# Mutating a minibinder against an IrrE N-terminal-like domain

The target is a bacterial IrrE N-terminal-like domain-containing protein, and the sequence shown may cover just one domain of it.

Target sequence: MDQKYLLQAFEDLVQKLSIDLRYEKGDFSGGLCQMPNKTVLIINSKLPLEQKIRLIARELSHLKLNHIYIRPALRELIAEANRGN

The binder is a minibinder of 93 residues.

Starting sequence: NKKDLKTLKELIEKIEKAQEKKGSIGEKEVVKLLDEARDKVSDPALKRKLRSTKGFVKMAIKLLMADVIEMEPNANVSGFKITLHSALKVHLN

The two are predicted to dock like this:
Amino acid sequence: MDQKYLLQAFEDLVQKLSIDLRYEKGDFSGGLCQMPNKTVLIINSKLPLEQKIRLIARELSHLKLNHIYIRPALRELIAEANRGN
Amino acid sequence: NKKDLKTLKELIEKIEKAQEKKGSIGEKEVVKLLDEARDKVSDPALKRKLRSTKGFVKMAIKLLMADVIEMEPNANVSGFKITLHSALKVHLN
């Protein structure tokens, strides 16, 4: 699957989850930041496409997503990111 | 290694304890704890994760203080806790 397509699909999913996606520059990779009434996902804009995809999948793997439809390819990547075994 | 995992676990516990008492944790205290943990761990990959986590925390606080995100000056850092669990998840299991 095309990595540009995967990234766009993950960005669409993040928006569907009502997560405020922010691309920023700095000495960090990124992460999910939860607030009382808002969730923000911060991603270093200079990361290679593959690293952006892995970061999003990893951060989403911490969320309960079992009650919503997610494209199978994305669900596989999220599950792979959560595999600690 | 087990020593590094203990250091990361202690870092998380210190942050959680401070948040429990105050309801939040300030940037200076988080940065100090992250720097202390980074100095104690020996694994270069963990050092890089702790540096990246520090950069993330600083950016998150900057965005929370900007007009783009309406938040109190002592904004909740629960997202920081999620980021620390991400940094440690591979090494705690």

The binding site lies across target strands that carry the hydrophobic Cys33, Met35 and Ile42, the side-chain-free Gly30 and Gly31, and the charged Arg22 and Glu24. Beside them are a loop containing Asp27, Phe28 and Ser29, and a helix presenting Arg58, Glu59 and His62.

The starting binder meets this site mainly through helix 3. Its Arg51 and Ser52 engage the target loop, while its Phe56, Met59, Leu63 and Leu64 lie across the strands. Binder Ser86, in strand 2, hydrogen bonds to target Glu59 and His62.

Every structure and outcome here is a prediction, with no measured affinity behind it. Each design adds mutations to the working design, meaning the best one so far, and is compared with it. Mutations always refer to the binder.

## M59E, V68D and G79Y

With M59E, V68D and G79Y on the binder, predicted affinity falls relative to the working design. Met59, in helix 3, normally rests against target Glu24, Phe28 and Ile42, while loop residues Val68 and Gly79 have no lasting contact. The variant cannot be placed with confidence, so its new contacts are unknown. A glutamate between hydrophobic side chains and another carboxylate is a plausible cause, but the loop mutations may contribute too. All three are dropped.

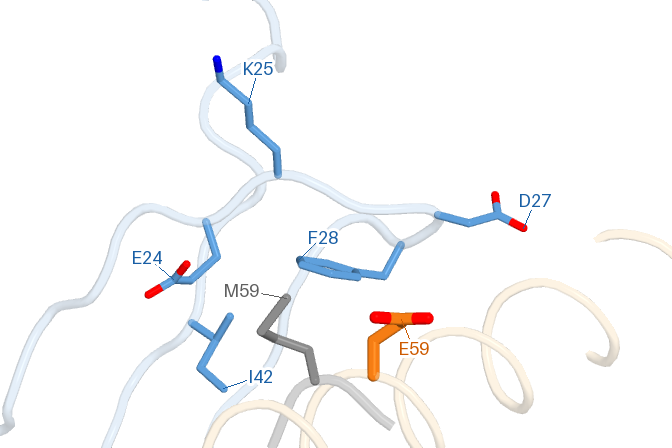
M59E near target Glu24, Phe28 and Ile42, with the old side chain in gray, the new one in orange and target residues in blue. Only one of the repeated predictions is pictured each time, with dashes for its possible hydrogen bonds; the text follows the consensus of the predictions, so the two can differ.

## S52A

Carrying S52A, the binder is expected to bind the target less readily. Ser52, in helix 3, hydrogen bonds to the backbone of target Ser29. Alanine lacks the necessary hydroxyl, and the modelled binding position becomes uncertain. Since nothing else changes, this small polar contact probably helps fix the helix against the target loop. Ser52 stays.

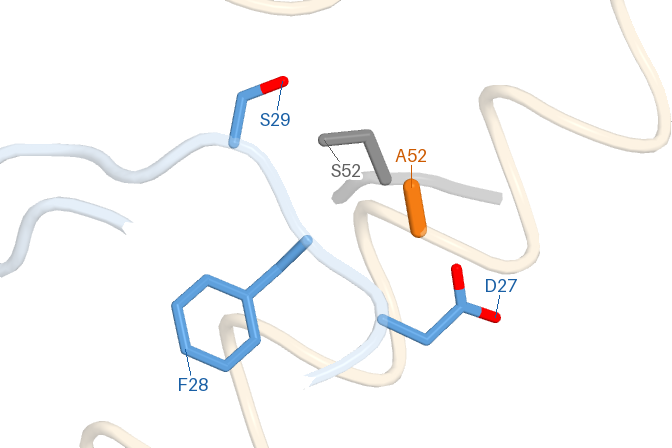
S52A beside target Asp27, Phe28 and Ser29.

## R51T and K89F

If R51T and K89F are made, the binder is predicted to bind worse. Arg51, in helix 3, lies against target Asp27 and forms a salt bridge with it, which a short, neutral threonine cannot do. Lys89, in strand 2, has no stable partner to lose. No reliable complex emerges, so the lost charge pair is only a likely explanation. Neither mutation is kept.

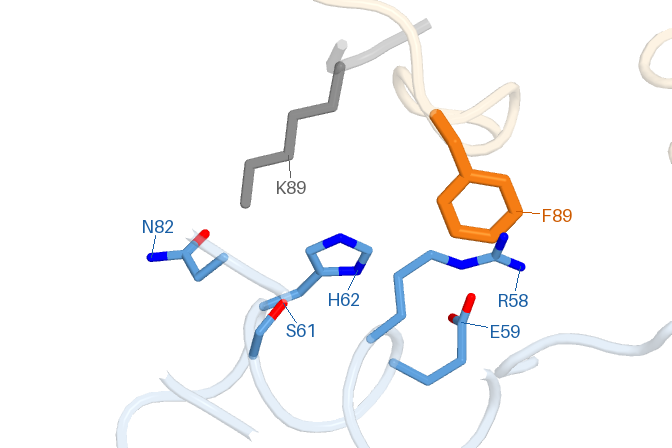
K89F, with the variant laid onto the earlier design's pose, near target Arg58, Glu59 and His62.

## R51Y, M59Y and I69Y

The variant with R51Y, M59Y and I69Y shows a large drop in computed affinity, again without a trustworthy binding position. Tyrosine at 51 cannot replace the charge pairing with target Asp27. At 59, a rigid ring may not fit where flexible methionine settles among target Glu24, Phe28 and Ile42. Loop residue Ile69 has no regular contact beforehand. The effects cannot be separated, and the working design is unchanged.

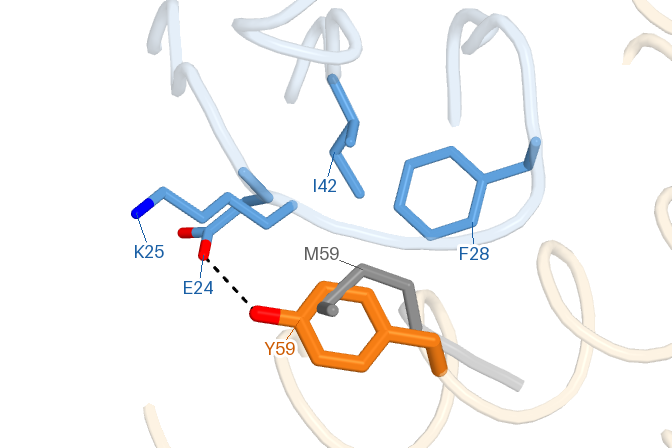
M59Y among target Glu24, Lys25, Phe28 and Ile42.

## F56L, M65G and L92A

Given F56L, M65G and L92A, the binder is predicted to bind more readily. Leu56, in helix 3, covers the same target Gly30, Gly31 and Ile42 as phenylalanine did, and the binder shifts on the target. Loop positions 65 and 92 make no steady contact before or after. A smaller hydrophobic side chain may let the helix sit more comfortably over the glycines, although no single mutation can take the credit. This becomes the working design.

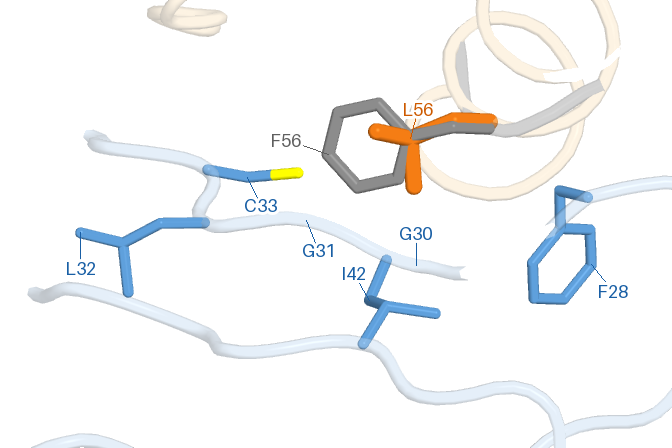
F56L over target Gly30, Gly31 and Ile42.

## R51M, A60G and S86T

When R51M, A60G and S86T are introduced, modelled binding worsens. Met51 only grazes target Asp27, and the salt bridge is gone. Position 60, in helix 3, brushes target Cys33 and Ile42 as either alanine or glycine, though glycine tends to destabilize helices. Ser86 has already lost its starting hydrogen bonds in the working design, and threonine makes no firm contact either. Binder Leu56 gains contact with target Cys33, evidently too little to compensate. The mutations are discarded.

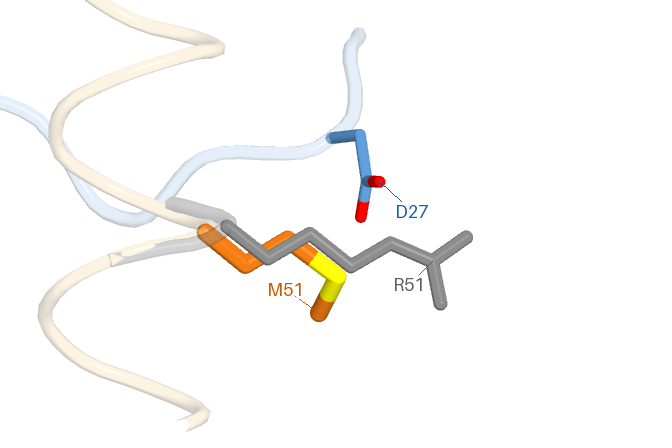
R51M next to target Asp27.

## R51N and L63K

With R51N and L63K, predicted affinity decreases. Asn51 scarcely reaches target Asp27. In helix 3, Leu63 lies against target Arg22, Glu24 and Ile42, and lysine trades this packing for a salt bridge with Glu24. The binder shifts, its Leu64 meeting target Arg22 and its Met59 leaving target Glu24. The new charge pair apparently does not repay the loss of the old one and of the leucine's packing. Arg51 and Leu63 remain.

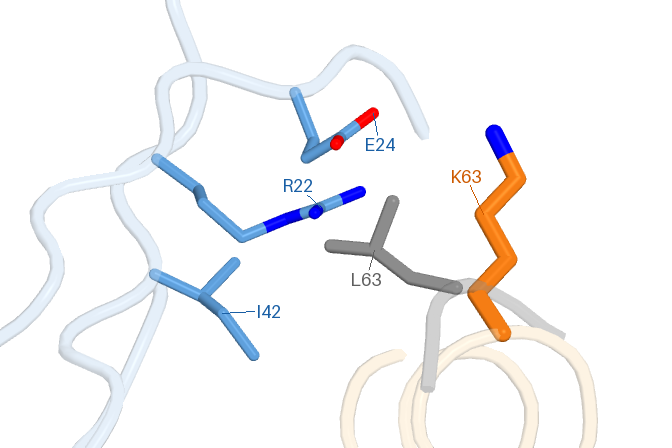
L63K near target Arg22, Glu24 and Ile42.

## F80E and K89R

Bearing F80E and K89R, the binder is expected to bind more readily. Arg89 lies against target Gln34, where lysine had no steady contact, while loop position 80 stays uninvolved. The binder moves, bringing its His85 against target His62 and its Val90 against target Cys33. Fuller engagement of strand 2 plausibly explains the gain, even though binder Lys49 now sits near the like charge of target Arg58. Both mutations are carried forward.

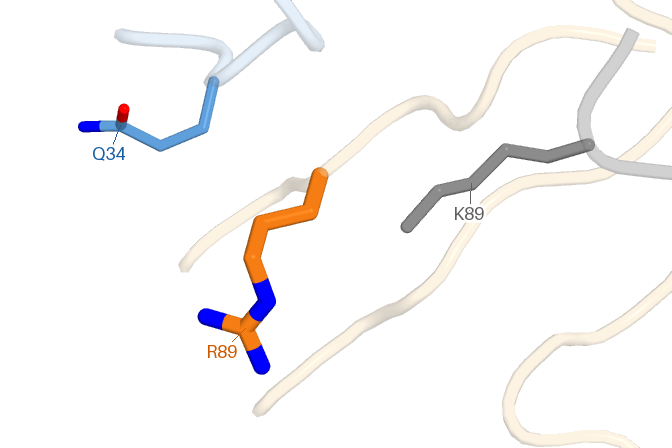
K89R beside target Gln34, with the old binder laid onto the new pose.

## T7I and K49E

If T7I and K49E are made, the binder is predicted to bind better. Glu49, in helix 3, removes the positive charge near target Arg58. It makes only glancing contact with that arginine, so relief of repulsion is a likelier explanation than a new bond. Elsewhere, binder Ser52 settles against target Phe28, and binder His85 hydrogen bonds to target Glu59. Position 7, in helix 1, has no stable contact either way, though an indirect effect is possible. Both join the working design.

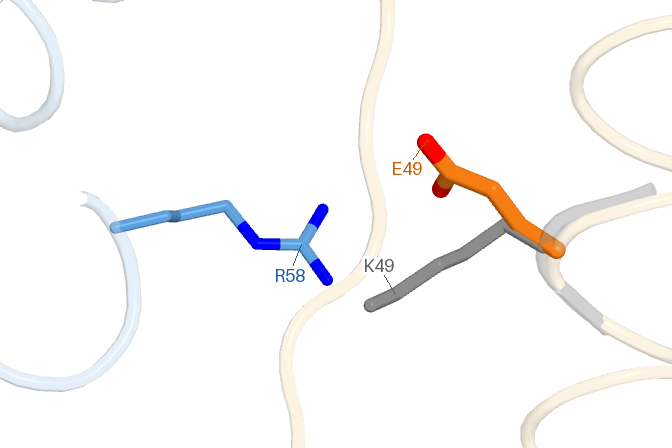
K49E near target Arg58.

## L63D and H85R

The variant with L63D and H85R has much lower computed affinity. Leu63 by now touches target Arg22, Met35 and Ile42, and the short, charged aspartate holds none of them. His85, in strand 2, hydrogen bonds to target Glu59 and leans on target His62. Arginine gives up both and places positive charge near target Arg58, and the binder shifts. Either mutation could be costly, and neither is kept.

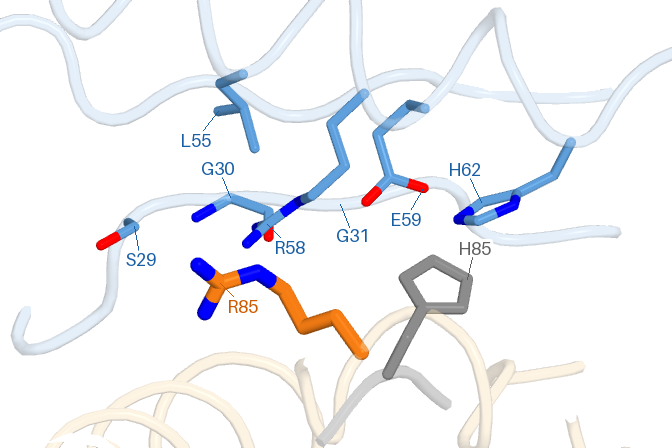
H85R near target Arg58, Glu59 and His62.

## S86D

With S86D alone, the binder is expected to bind far less readily. Asp86, in strand 2, gains a hydrogen bond to target His62, where serine has no steady contact, so the contacts do not explain the loss. Perhaps the carboxylate is costly to strip of water, or sits poorly in a strand. An added hydrogen bond need not improve a design, and Ser86 stays.

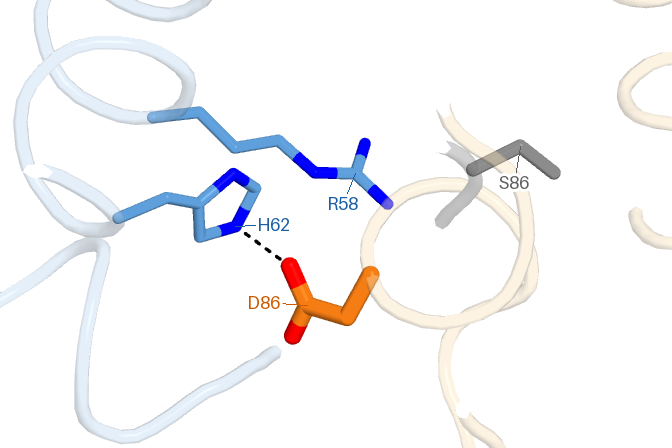
S86D near target Arg58 and His62, with the old binder laid onto the new pose.

## I61L

If I61L is made, modelled binding improves. Position 61 is in helix 3, but neither side chain has a lasting contact with the target, so the interface offers no direct explanation. Leucine generally suits a helix better than the beta-branched isoleucine and may help support the binding face. Leu61 enters the working design.

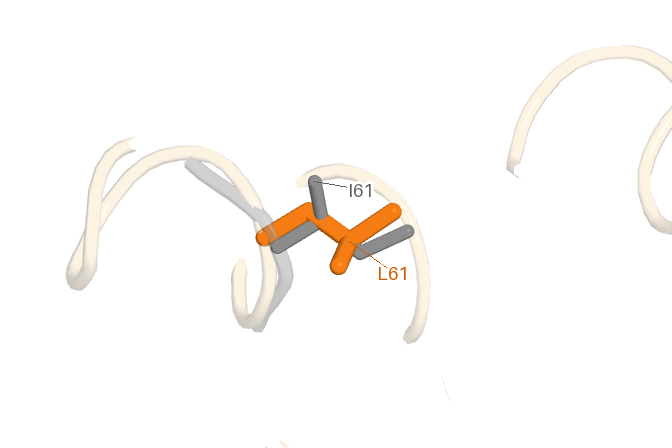
I61L, with no target residue close enough to be drawn.

## E49D and L84G

With E49D and L84G, predicted affinity drops sharply. The shorter Asp49 loses the light contact with target Arg58. Leu84, in strand 2, hydrogen bonds to that arginine through its backbone, and glycine does not keep this bond. Binder His85 also lets go of target Glu59 and His62, and binder Leu63 leaves target Met35. Glycine may loosen the strand, since even a backbone bond depends on local shape, but the effect of E49D is not isolated. Both are dropped.

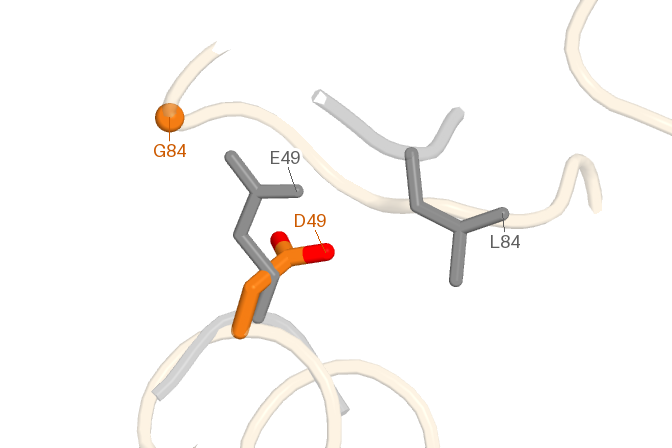
L84G and E49D, with the old binder laid onto the new pose and no target residue close enough to be drawn.

## G55S

Carrying G55S, the binder is predicted to bind less readily. Gly55, in helix 3, just skims target Asp27 and Phe28. Serine presses against both, but binder Ser52 loses its contact with Phe28. The extra atoms may crowd the place where the helix passes the target loop. Glycine is retained.

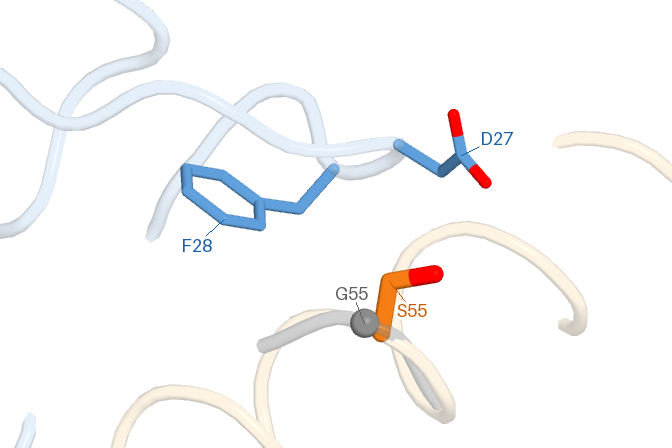
G55S against target Asp27 and Phe28.

## G55T

If G55T is made, the binder is expected to bind much worse. Threonine hydrogen bonds to the backbone of target Asp27 and contacts target Phe28, and binder Glu49 gains a salt bridge with target Arg58. These contacts look favorable and do not account for the result. However, the loss grows from serine to the bulkier, branched threonine, which suggests that position 55 has little room. Gly55 stays.

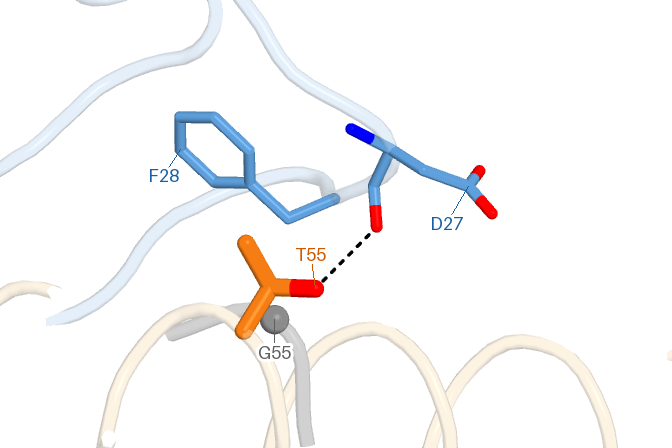
G55T against target Asp27 and Phe28.

## A60K

The A60K variant shows a large decrease in computed affinity. In the working design, Ala60 of helix 3 sits against target Cys33, and with lysine there the binder has no dependable placement. A long, charged side chain probably cannot fit this tight, largely hydrophobic spot. Alanine is kept.

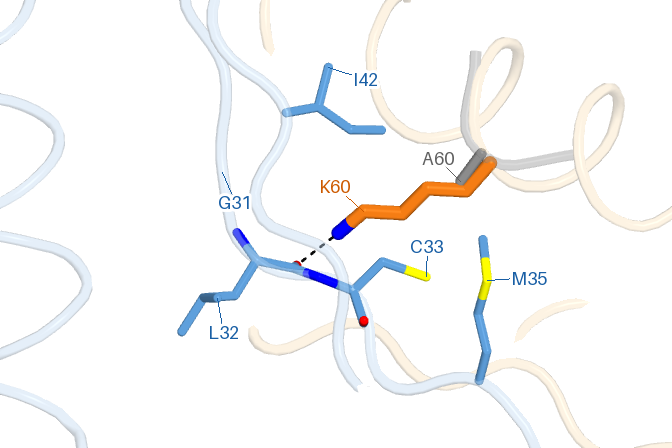
A60K near target Cys33, Met35 and Ile42.

## The final design

The best design overall is the one that adds I61L. It carries T7I, K49E, F56L, I61L, M65G, F80E, K89R and L92A. It is predicted to bind far better than the start, and its interface is modelled with confidence.

Final sequence: NKKDLKILKELIEKIEKAQEKKGSIGEKEVVKLLDEARDKVSDPALKRELRSTKGLVKMALKLLGADVIEMEPNANVSGEKITLHSALRVHAN

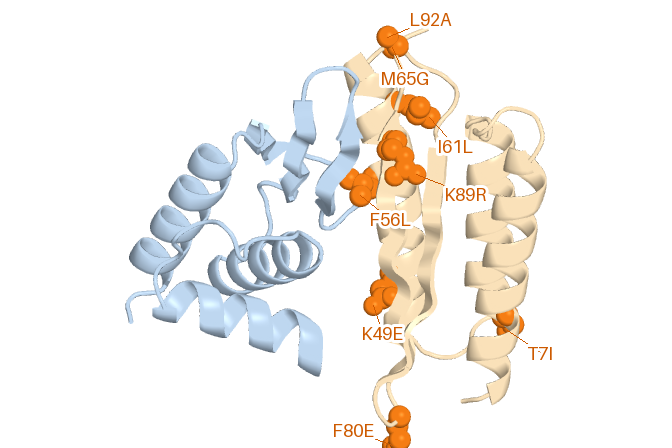
The whole final complex, with the target in pale blue, the binder in pale orange and side chains that differ from the start as orange spheres.

## What this target wants from a binder

The predictions favor a helix with a hydrophobic face over the target's strands. Binder Leu56 covers target Gly30, Gly31 and Ile42, binder Met59 meets target Glu24, Phe28 and Ile42, and binder Leu63 and Leu64 share target Met35. At the target loop, they favor binder Arg51 for its salt bridge to Asp27 and binder Ser52 for its hydrogen bond to the Ser29 backbone. Binder positions 55 and 60 do best as glycine and alanine.

Strand 2 carries the rest of the modelled interface. Binder Leu88 and Val90 lie against target Cys33 and pair backbone to backbone with target Gln34, which binder Arg89 also touches. The backbone of binder Leu84 bonds to target Arg58, and binder His85 engages target Glu59 and His62.

The computed outcomes argue against charge at binder positions 59, 60 and 63, added bulk at 55, aspartate at 86, loss of Arg51, and positive charge near target Arg58. The evidence is firmest for positions 52, 55, 60 and 86, each mutated alone. Across the site, preserving a close fit appears to matter more than adding a hydrogen bond or salt bridge.